Nanobody design against CheD

The target is chemotaxis protein CheD from an unclassified Halobaculum: MVATDGAVLVTSGLGSCLGVALYHPTTGVGGLLHAMLPEAADRPGADEKFVVDGIDALVDALAAAGAPPDGLHAKVAGAAQMIEFDLGEDAGSVGERNVAAAEAALADRDIPLVDADTGGARGRSLRFETDTGTLHVSYAGGETIVL

The starting nanobody, numbered sequentially along its chain: QVQLVESGGGLVQAGGSLRLSCAASGRTFSRYDMGWFRQAQGKEREFVATITGSDGSPYYTNSVKGRFTISRDDATNTVYLQMNSLKPEDTAIYYCAAGIFLFKSYLENPRVYAYWGQGTQVTVSS

Modelled complex:
């Protein structure tokens, strides 16, 4: 999802999934990615499902909307270590792999992280204000923090 | 927004010492990993040291280990670089930087630190 002119972008249901907010401070153009897995490799699925492919696609979409890759800042949230009884440690491993893939993909593109709220055991919902670059993180039970 | 201001640079003879300071203002300082980078004339900016926000662990480039000590004071939002046994090759503009790193692999990469100071000159005469 990409927005200009101060739109608010929302996504919910971040268990082991990762939210990646990219924001260009001088143009106010921003976007929000909700990715589930680290990278596509040979797996079927839209680019947005994957952290690496989704970040690539989001950077391209932001450039087309007037926010060049130079000057982008990133905030990430999610990647909780959810308890998946049948899978045991696998859901936690997905979250950690998503974080690692995101940091690597951002670093490859010279995009600095300016805030993060990853890990833990709680699901999250995100609200991203593209005109300010403010990322609101809401947890189950109504607790909210600001990134 | 984080604003960073370096101080403490100057001219010193080889074998001498300097202490650099970087005052941070704005947001919660303790959240950031704080680093020092340097740039000699005609060279690329290079990693000197970083101290993590999470647990205060220091990391150094090999050429300064044992001579330089990075520290942080979260009560005053200040990071320091104590530079001992200075050599002419340490001559550079020293920059303070702030970033957030989820893994240690990127602490040495200047291109992914979000906030930078304007730099302070350190000159070591032979």
């Amino acid at each position: 999802m990409v927005a200009t002119d101060g739109a608010v972008l929302v996504t919910s249901g971040l268990g082991s999934c990762l939210g990646v907010a990219l924001y260009h401070p001088t143009t106010g153009v921003g976007g929000l990615l909700h990715a589930m897995l680290p990278e596509a490799a040979d797996r079927p699925g839209a680019d947005e499902k994957f952290v690496v492919d989704g970040i690539d696609a989001l950077v391209d979409a932001l450039a087309a909307a007037g926010a060049p890759p130079d000057g982008l800042h990133a905030k990430v949230a999610g990647a909780a270590q959810m308890i998946e009884f049948d899978l045991g440690e696998d859901a936690g491993s997905v979250g950690e792999r998503n974080v690692a893939a995101a940091e690597a993909a951002l670093a490859d593109r010279d995009i600095p992280l300016v805030d993060a709220d990853t890990g833990g055991a709680r699901g999250r919902s995100l609200r991203f204000e593209t005109d300010t670059g403010t990322l609101h993180v809401s947890y189950a039970g109504g607790e909210t923090i600001v990134l | 927004q984080v604003q960073l201001v370096e101080s403490g640079g100057g001219l010193v003879q080889a074998g001498g010492s300097l202490r650099l300071s970087c005052a941070a203002s704005g947001r919660t300082f303790s959240r950031y990993d704080m680093g020092w980078f340097r740039q000699a004339q005609g060279k690329e900016r290079e990693f000197v040291a970083t101290i993590t926000g999470s647990d205060g662990s220091p990391y150094y480039t090999n050429s300064v280990k044992g001579r330089f000590t990075i520290s942080r004071d979260d009560a005053t939002n200040t990071v320091y670089l104590q530079m001992n046994s200075l050599k002419p090759e340490d001559t550079a503009i020293y920059y303070c930087a702030a970033g957030i790193f989820l893994f240690k692999s990127y602490l040495e990469n200047p291109r992914v630190y979000a906030y930078w100071g304007q730099g302070t000159q350190v000159t070591v005469s032979s």

All structures and binding effects here come from computation rather than measurement.

1. With the starting nanobody as template, what does F101S/L102F in CDR3 do? Prediction: The modelled interface deteriorates sharply. Ser101 hydrogen-bonds to the target's Glu103, and Phe102 reaches further than leucine, adding target Val76, Ala116 and Thr118. Binder Phe103 loses target Val99, but the contacts hardly explain so large a drop.

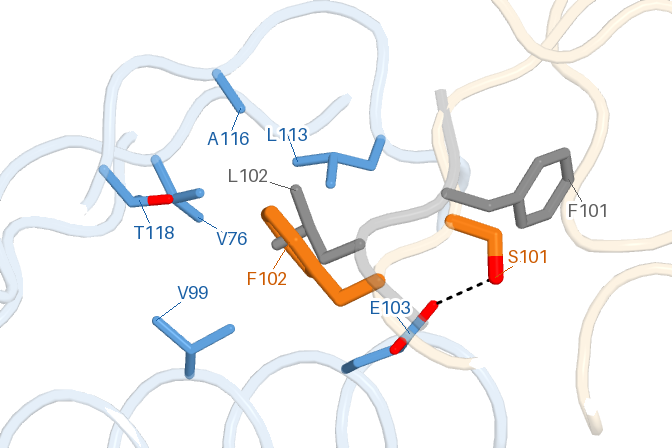
F101S/L102F near target Val99, Glu103 and Leu113, with old side chains gray, new ones orange and target residues blue. Only one of the repeated predictions is pictured each time, with dashes for its possible hydrogen bonds; the description keeps to bonds found in a majority of the models.

2. How does Y106K/A114V in CDR3 fare? Prediction: This variant is much less likely to bind, by the model. Tyr106 lay against the target's helical Glu103, Ala104 and Ala107; lysine keeps only Ala107 and forms a salt bridge with Asp108. Val114 merely grazes target Pro112, where alanine packed. The new charge pair probably cannot repay the lost packing.

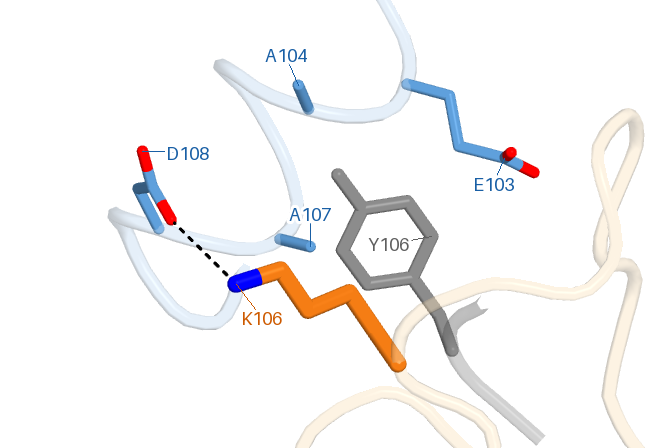
Y106K beside target Glu103, Ala104, Ala107 and Asp108.

3. What follows from T28N/I100V, in CDR1 and CDR3? Prediction: The modelled interface improves, making this the template. Asn28 brushes target Asp115. Val100 keeps isoleucine's packing on target Leu113, Val114 and Asp115 and adds a backbone-to-backbone hydrogen bond with Leu113, perhaps because a shorter side chain lets the loop approach. Binder Arg31 also gains a hydrogen bond to the target's Val146 backbone.

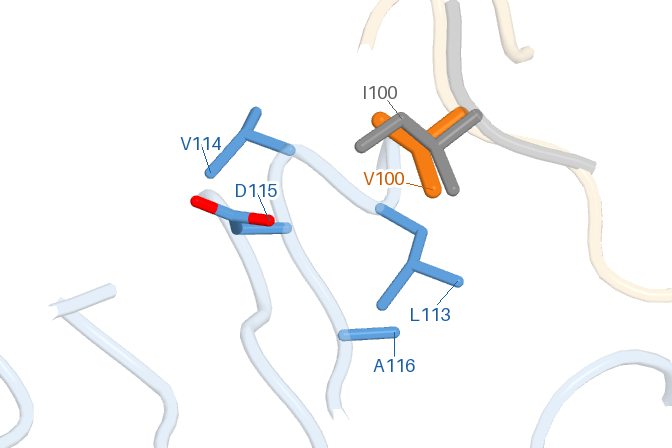
I100V beside target Leu113, Val114 and Asp115.

4. What about R111P/Y113W in CDR3? Prediction: Binding becomes far less likely, and the model cannot place the nanobody reliably. Proline forfeits Arg111's salt bridge with target Asp110 and may distort the loop. Tryptophan enlarges a residue that only skimmed target Pro112. Either could be responsible.

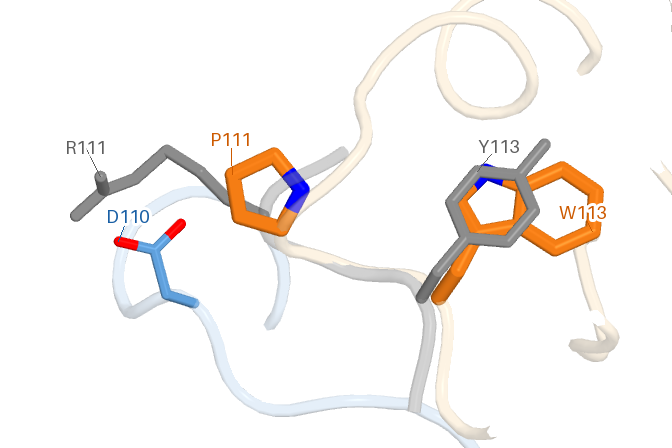
R111P/Y113W with target Asp110.

5. How does the template respond to Y32M/F101R, in CDR1 and CDR3? Prediction: The modelled interface deteriorates greatly. Met32 loses tyrosine's light touch on target Val114, while Arg101 forms a salt bridge with target Glu103. The nanobody shifts, breaking Arg31's links to target Asp115 and Val146 and Val100's backbone bond to target Leu113. Those losses seem to outweigh the gains.

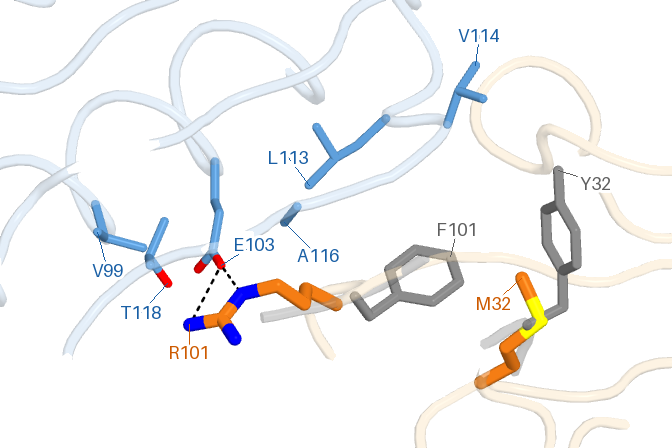
Y32M/F101R near target Glu103, Leu113 and Val114.

6. What is the effect of L102R/Y106F in CDR3? Prediction: The variant is far less likely to bind, and its modelled position is uncertain. Leu102 nestled against target Val99, Glu103 and Leu113, a largely nonpolar patch where burying a charge is probably costly. Phe106 keeps the ring that met the target helix but lacks its hydroxyl.

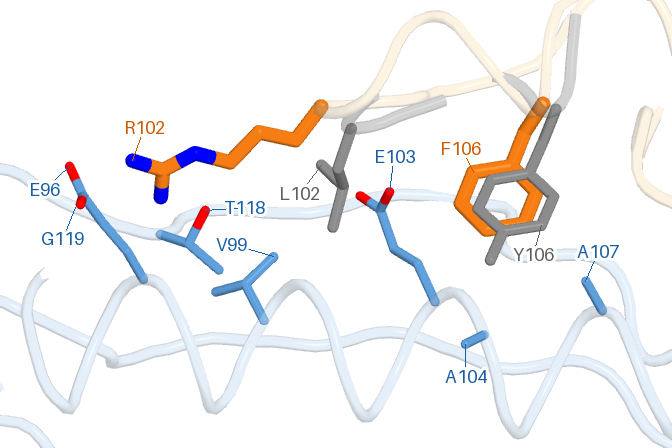
L102R/Y106F near target Val99, Glu103 and Ala107.

7. And F101L/L102R, in the same loop? Prediction: The modelled chance of binding falls steeply, with no dependable placement. Phe101 had only slight contact with target Glu103. Arg102 is common to this variant and the previous one, strengthening the suspicion that this spot needs a hydrophobic side chain.

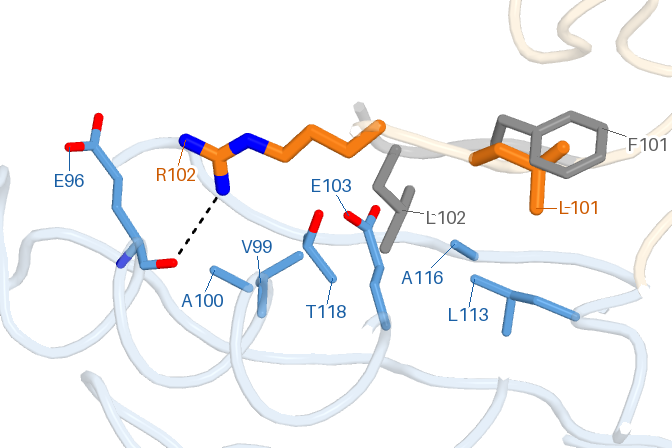
F101L/L102R near target Val99, Glu103 and Leu113.

8. Where does V100F/F103R in CDR3 lead? Prediction: The modelled interface is about as good as before, so the template stays. Phe100 adds packing on target Ala116 but loses the backbone bond to Leu113. Arg103 trades packing on target Val99 for Glu103 and keeps its backbone hydrogen bond to that glutamate. Gains and losses may cancel.

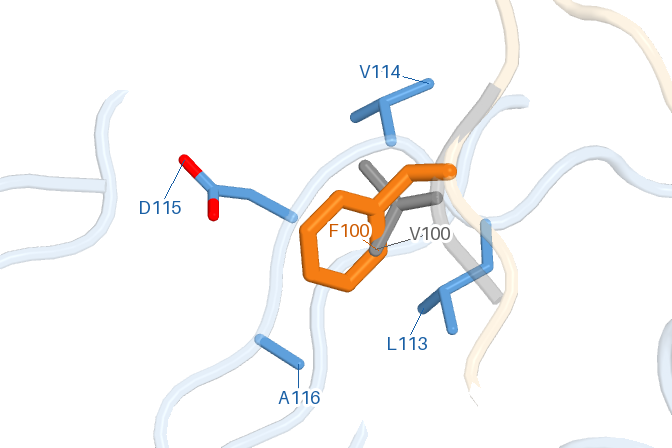
V100F beside target Leu113, Val114, Asp115 and Ala116.

9. What does V112L/Y115F in CDR3 bring? Prediction: This variant is more likely to bind, by the model, and becomes the template. The longer Leu112 reaches target Asp110 as well as Ala107. Phe115 rests on target Val114, whereas tyrosine rested on His73. Closer nonpolar packing is a plausible reason, though neither change is tested alone.

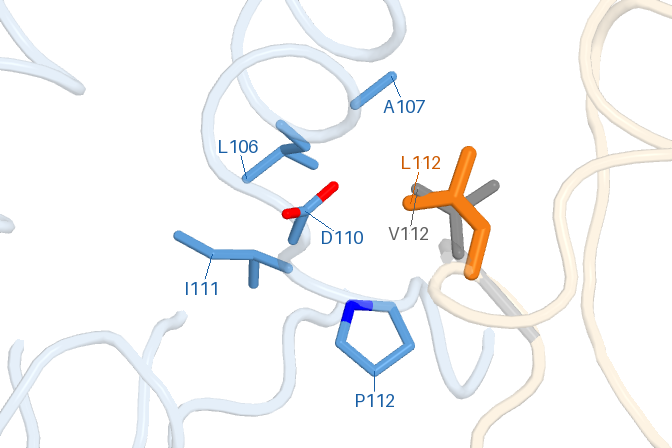
V112L beside target Ala107, Asp110 and Pro112.

10. How does R27I/G99Y, in CDR1 and CDR3, compare? Prediction: Binding is much less likely, and the model finds no trustworthy arrangement. Arg27 only grazed target Val146 and Leu147. Gly99 lay just within reach of target Leu113, so tyrosine may lack room there or disturb a backbone shape that glycine permits.

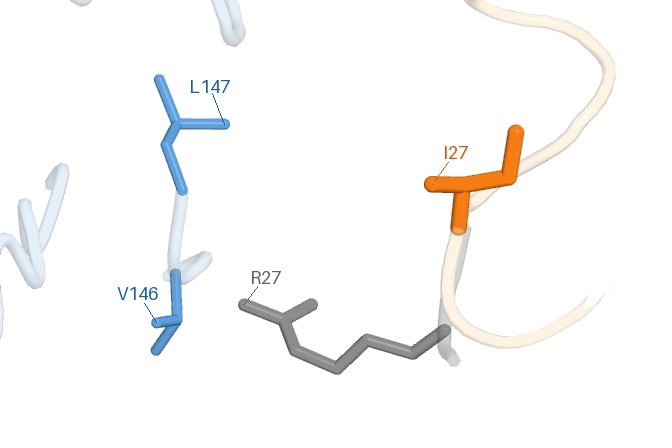
R27I near target Val146 and Leu147.

11. What happens with F103V/A114S in CDR3? Prediction: The modelled likelihood of binding drops heavily, and the placement is unreliable. Valine offers less surface than the ring that covered target Val99 and Ala100. Serine adds a polar group where alanine met target Pro112. Both could weaken hydrophobic packing.

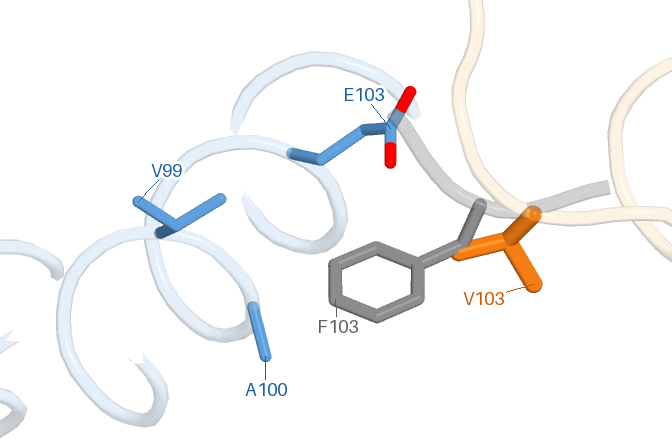
F103V, overlaid on the template's pose, with target Val99, Ala100 and Glu103.

12. What comes of F101V/F115I in CDR3? Prediction: There is a large deterioration in the modelled interface. Val101 skims target Glu103 as phenylalanine did, but Ile115 loses the contact with target Val114. That loss may matter, although Phe101 could also support the loop's shape, since every variant replacing it has fared badly.

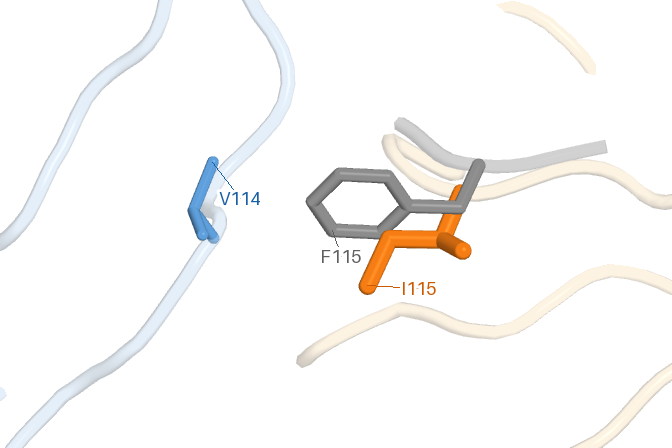
F115I beside target Val114.

13. What does R27A/Y32W in CDR1 do? Prediction: The modelled interface improves, and these changes join the template. Ala27 gives up only marginal contacts with target Val146 and Leu147. Trp32 hydrogen-bonds to the backbone of target Val114, which tyrosine had just brushed, and binder Arg31 now packs against target Asp115. CDR1 appears better seated.

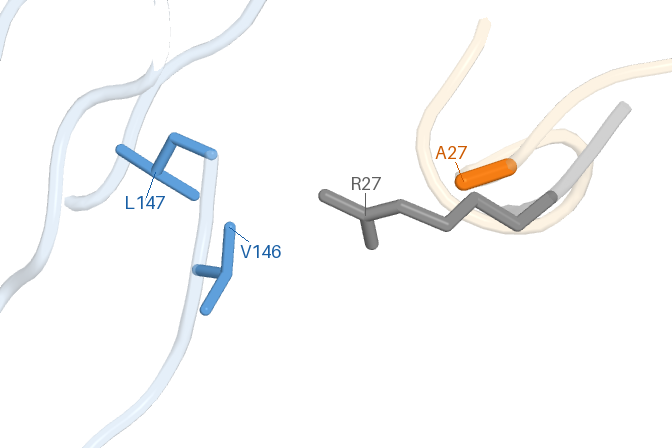
R27A near target Val146 and Leu147.

14. What if W32Y/V100I restores two starting residues? Prediction: The variant is less likely to bind, by the model. Tyr32 also hydrogen-bonds to the target's Val114 backbone, so that bond is not unique to tryptophan. Ile100 loses the backbone bond to target Leu113 and the packing on Asp115, while binder Arg31 loses its bond to target Val146. This fits valine allowing a closer approach.

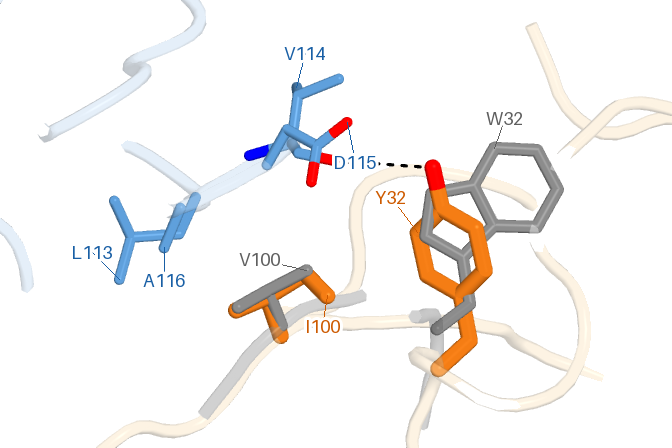
W32Y/V100I near target Leu113, Val114 and Asp115.

15. How does F103R/A114L in CDR3 turn out? Prediction: The modelled interface deteriorates severely. Arg103 keeps its backbone bond to target Glu103 but loses Val99. Leu114 spreads from target Pro112 onto His73 and Val114, the two residues that binder Phe115 now loses. Since Arg103 was tolerated in variant 8, crowding by leucine is the likelier cause.

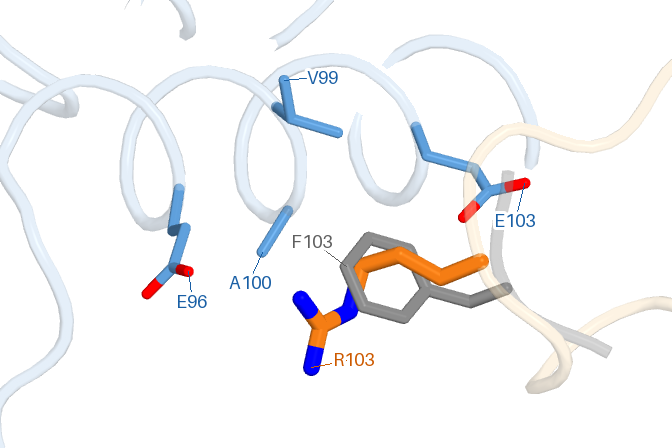
F103R near target Val99, Ala100 and Glu103.

16. What results from R31I/Y106M, in CDR1 and CDR3? Prediction: By the model, binding is far less likely. Ile31 can form neither arginine's salt bridge with target Asp115 nor its hydrogen bond to the Val146 backbone. Met106 preserves tyrosine's contacts with target Glu103 and Ala107, so suspicion falls mainly on the missing arginine.

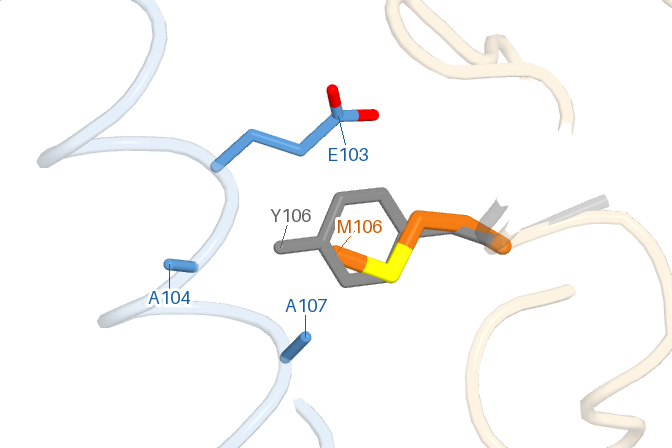
Y106M beside target Glu103, Ala104 and Ala107.

17. What does L102F/F103Y in CDR3 yield? Prediction: The modelled chance of binding is essentially unchanged, and the template stays. Phe102 again extends to target Val76, Ala116 and Thr118, while Tyr103 loses target Val99. Both keep their backbone bonds to target Glu103. With Phe102 tolerated here, F101S looks the likelier problem in variant 1.

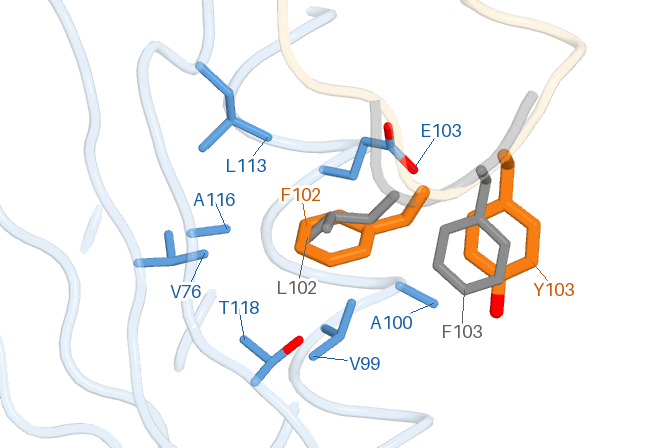
L102F/F103Y near target Val76, Val99, Glu103 and Ala116.

The best design is variant 13, carrying R27A/T28N/Y32W/I100V/V112L/Y115F. By the model, it is far more likely to bind than the starting nanobody, and its interface is confidently predicted: QVQLVESGGGLVQAGGSLRLSCAASGANFSRWDMGWFRQAQGKEREFVATITGSDGSPYYTNSVKGRFTISRDDATNTVYLQMNSLKPEDTAIYYCAAGVFLFKSYLENPRLYAFWGQGTQVTVSS

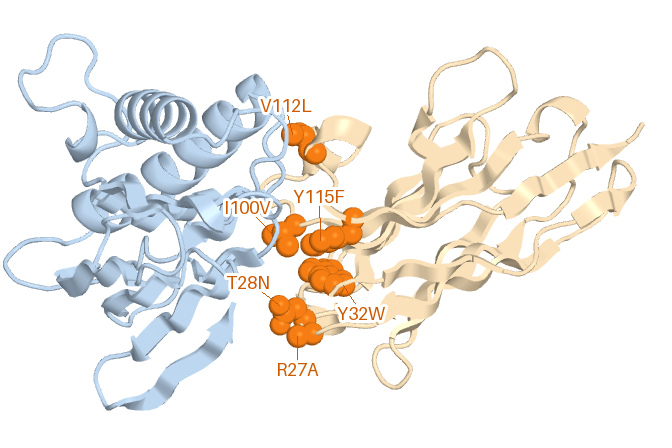
The whole final complex, with the target pale blue, the binder pale orange and side chains that differ from the start as orange spheres.

The predictions favor a binder that covers the target's helix from Val99 to Ala107 and follows the stretch from Asp110 to Asp115. On the helix side, they favor hydrophobic leucine or phenylalanine at binder position 102, a large side chain at 103, Tyr106 and Leu112. The backbones of binder residues 102 and 103 hydrogen-bond to target Glu103.

Along the neighbouring stretch, they favor compact Val100 at the target's Leu113 backbone, aromatic Trp32 and Phe115 at target Val114, and small Ala114 against target Pro112. Binder Arg31 and Arg111 pair with target Asp115 and Asp110 respectively, and binder Asn28 adds a hydrogen bond to Asp115.

The predictions argue against losing those arginines, putting a charge at binder position 102, enlarging Gly99 or Ala114, or replacing Phe101 or Tyr106. Because all changes came in pairs, these assignments remain inferences. Extra contacts or a new salt bridge did not help in the model when established packing and backbone bonds were lost.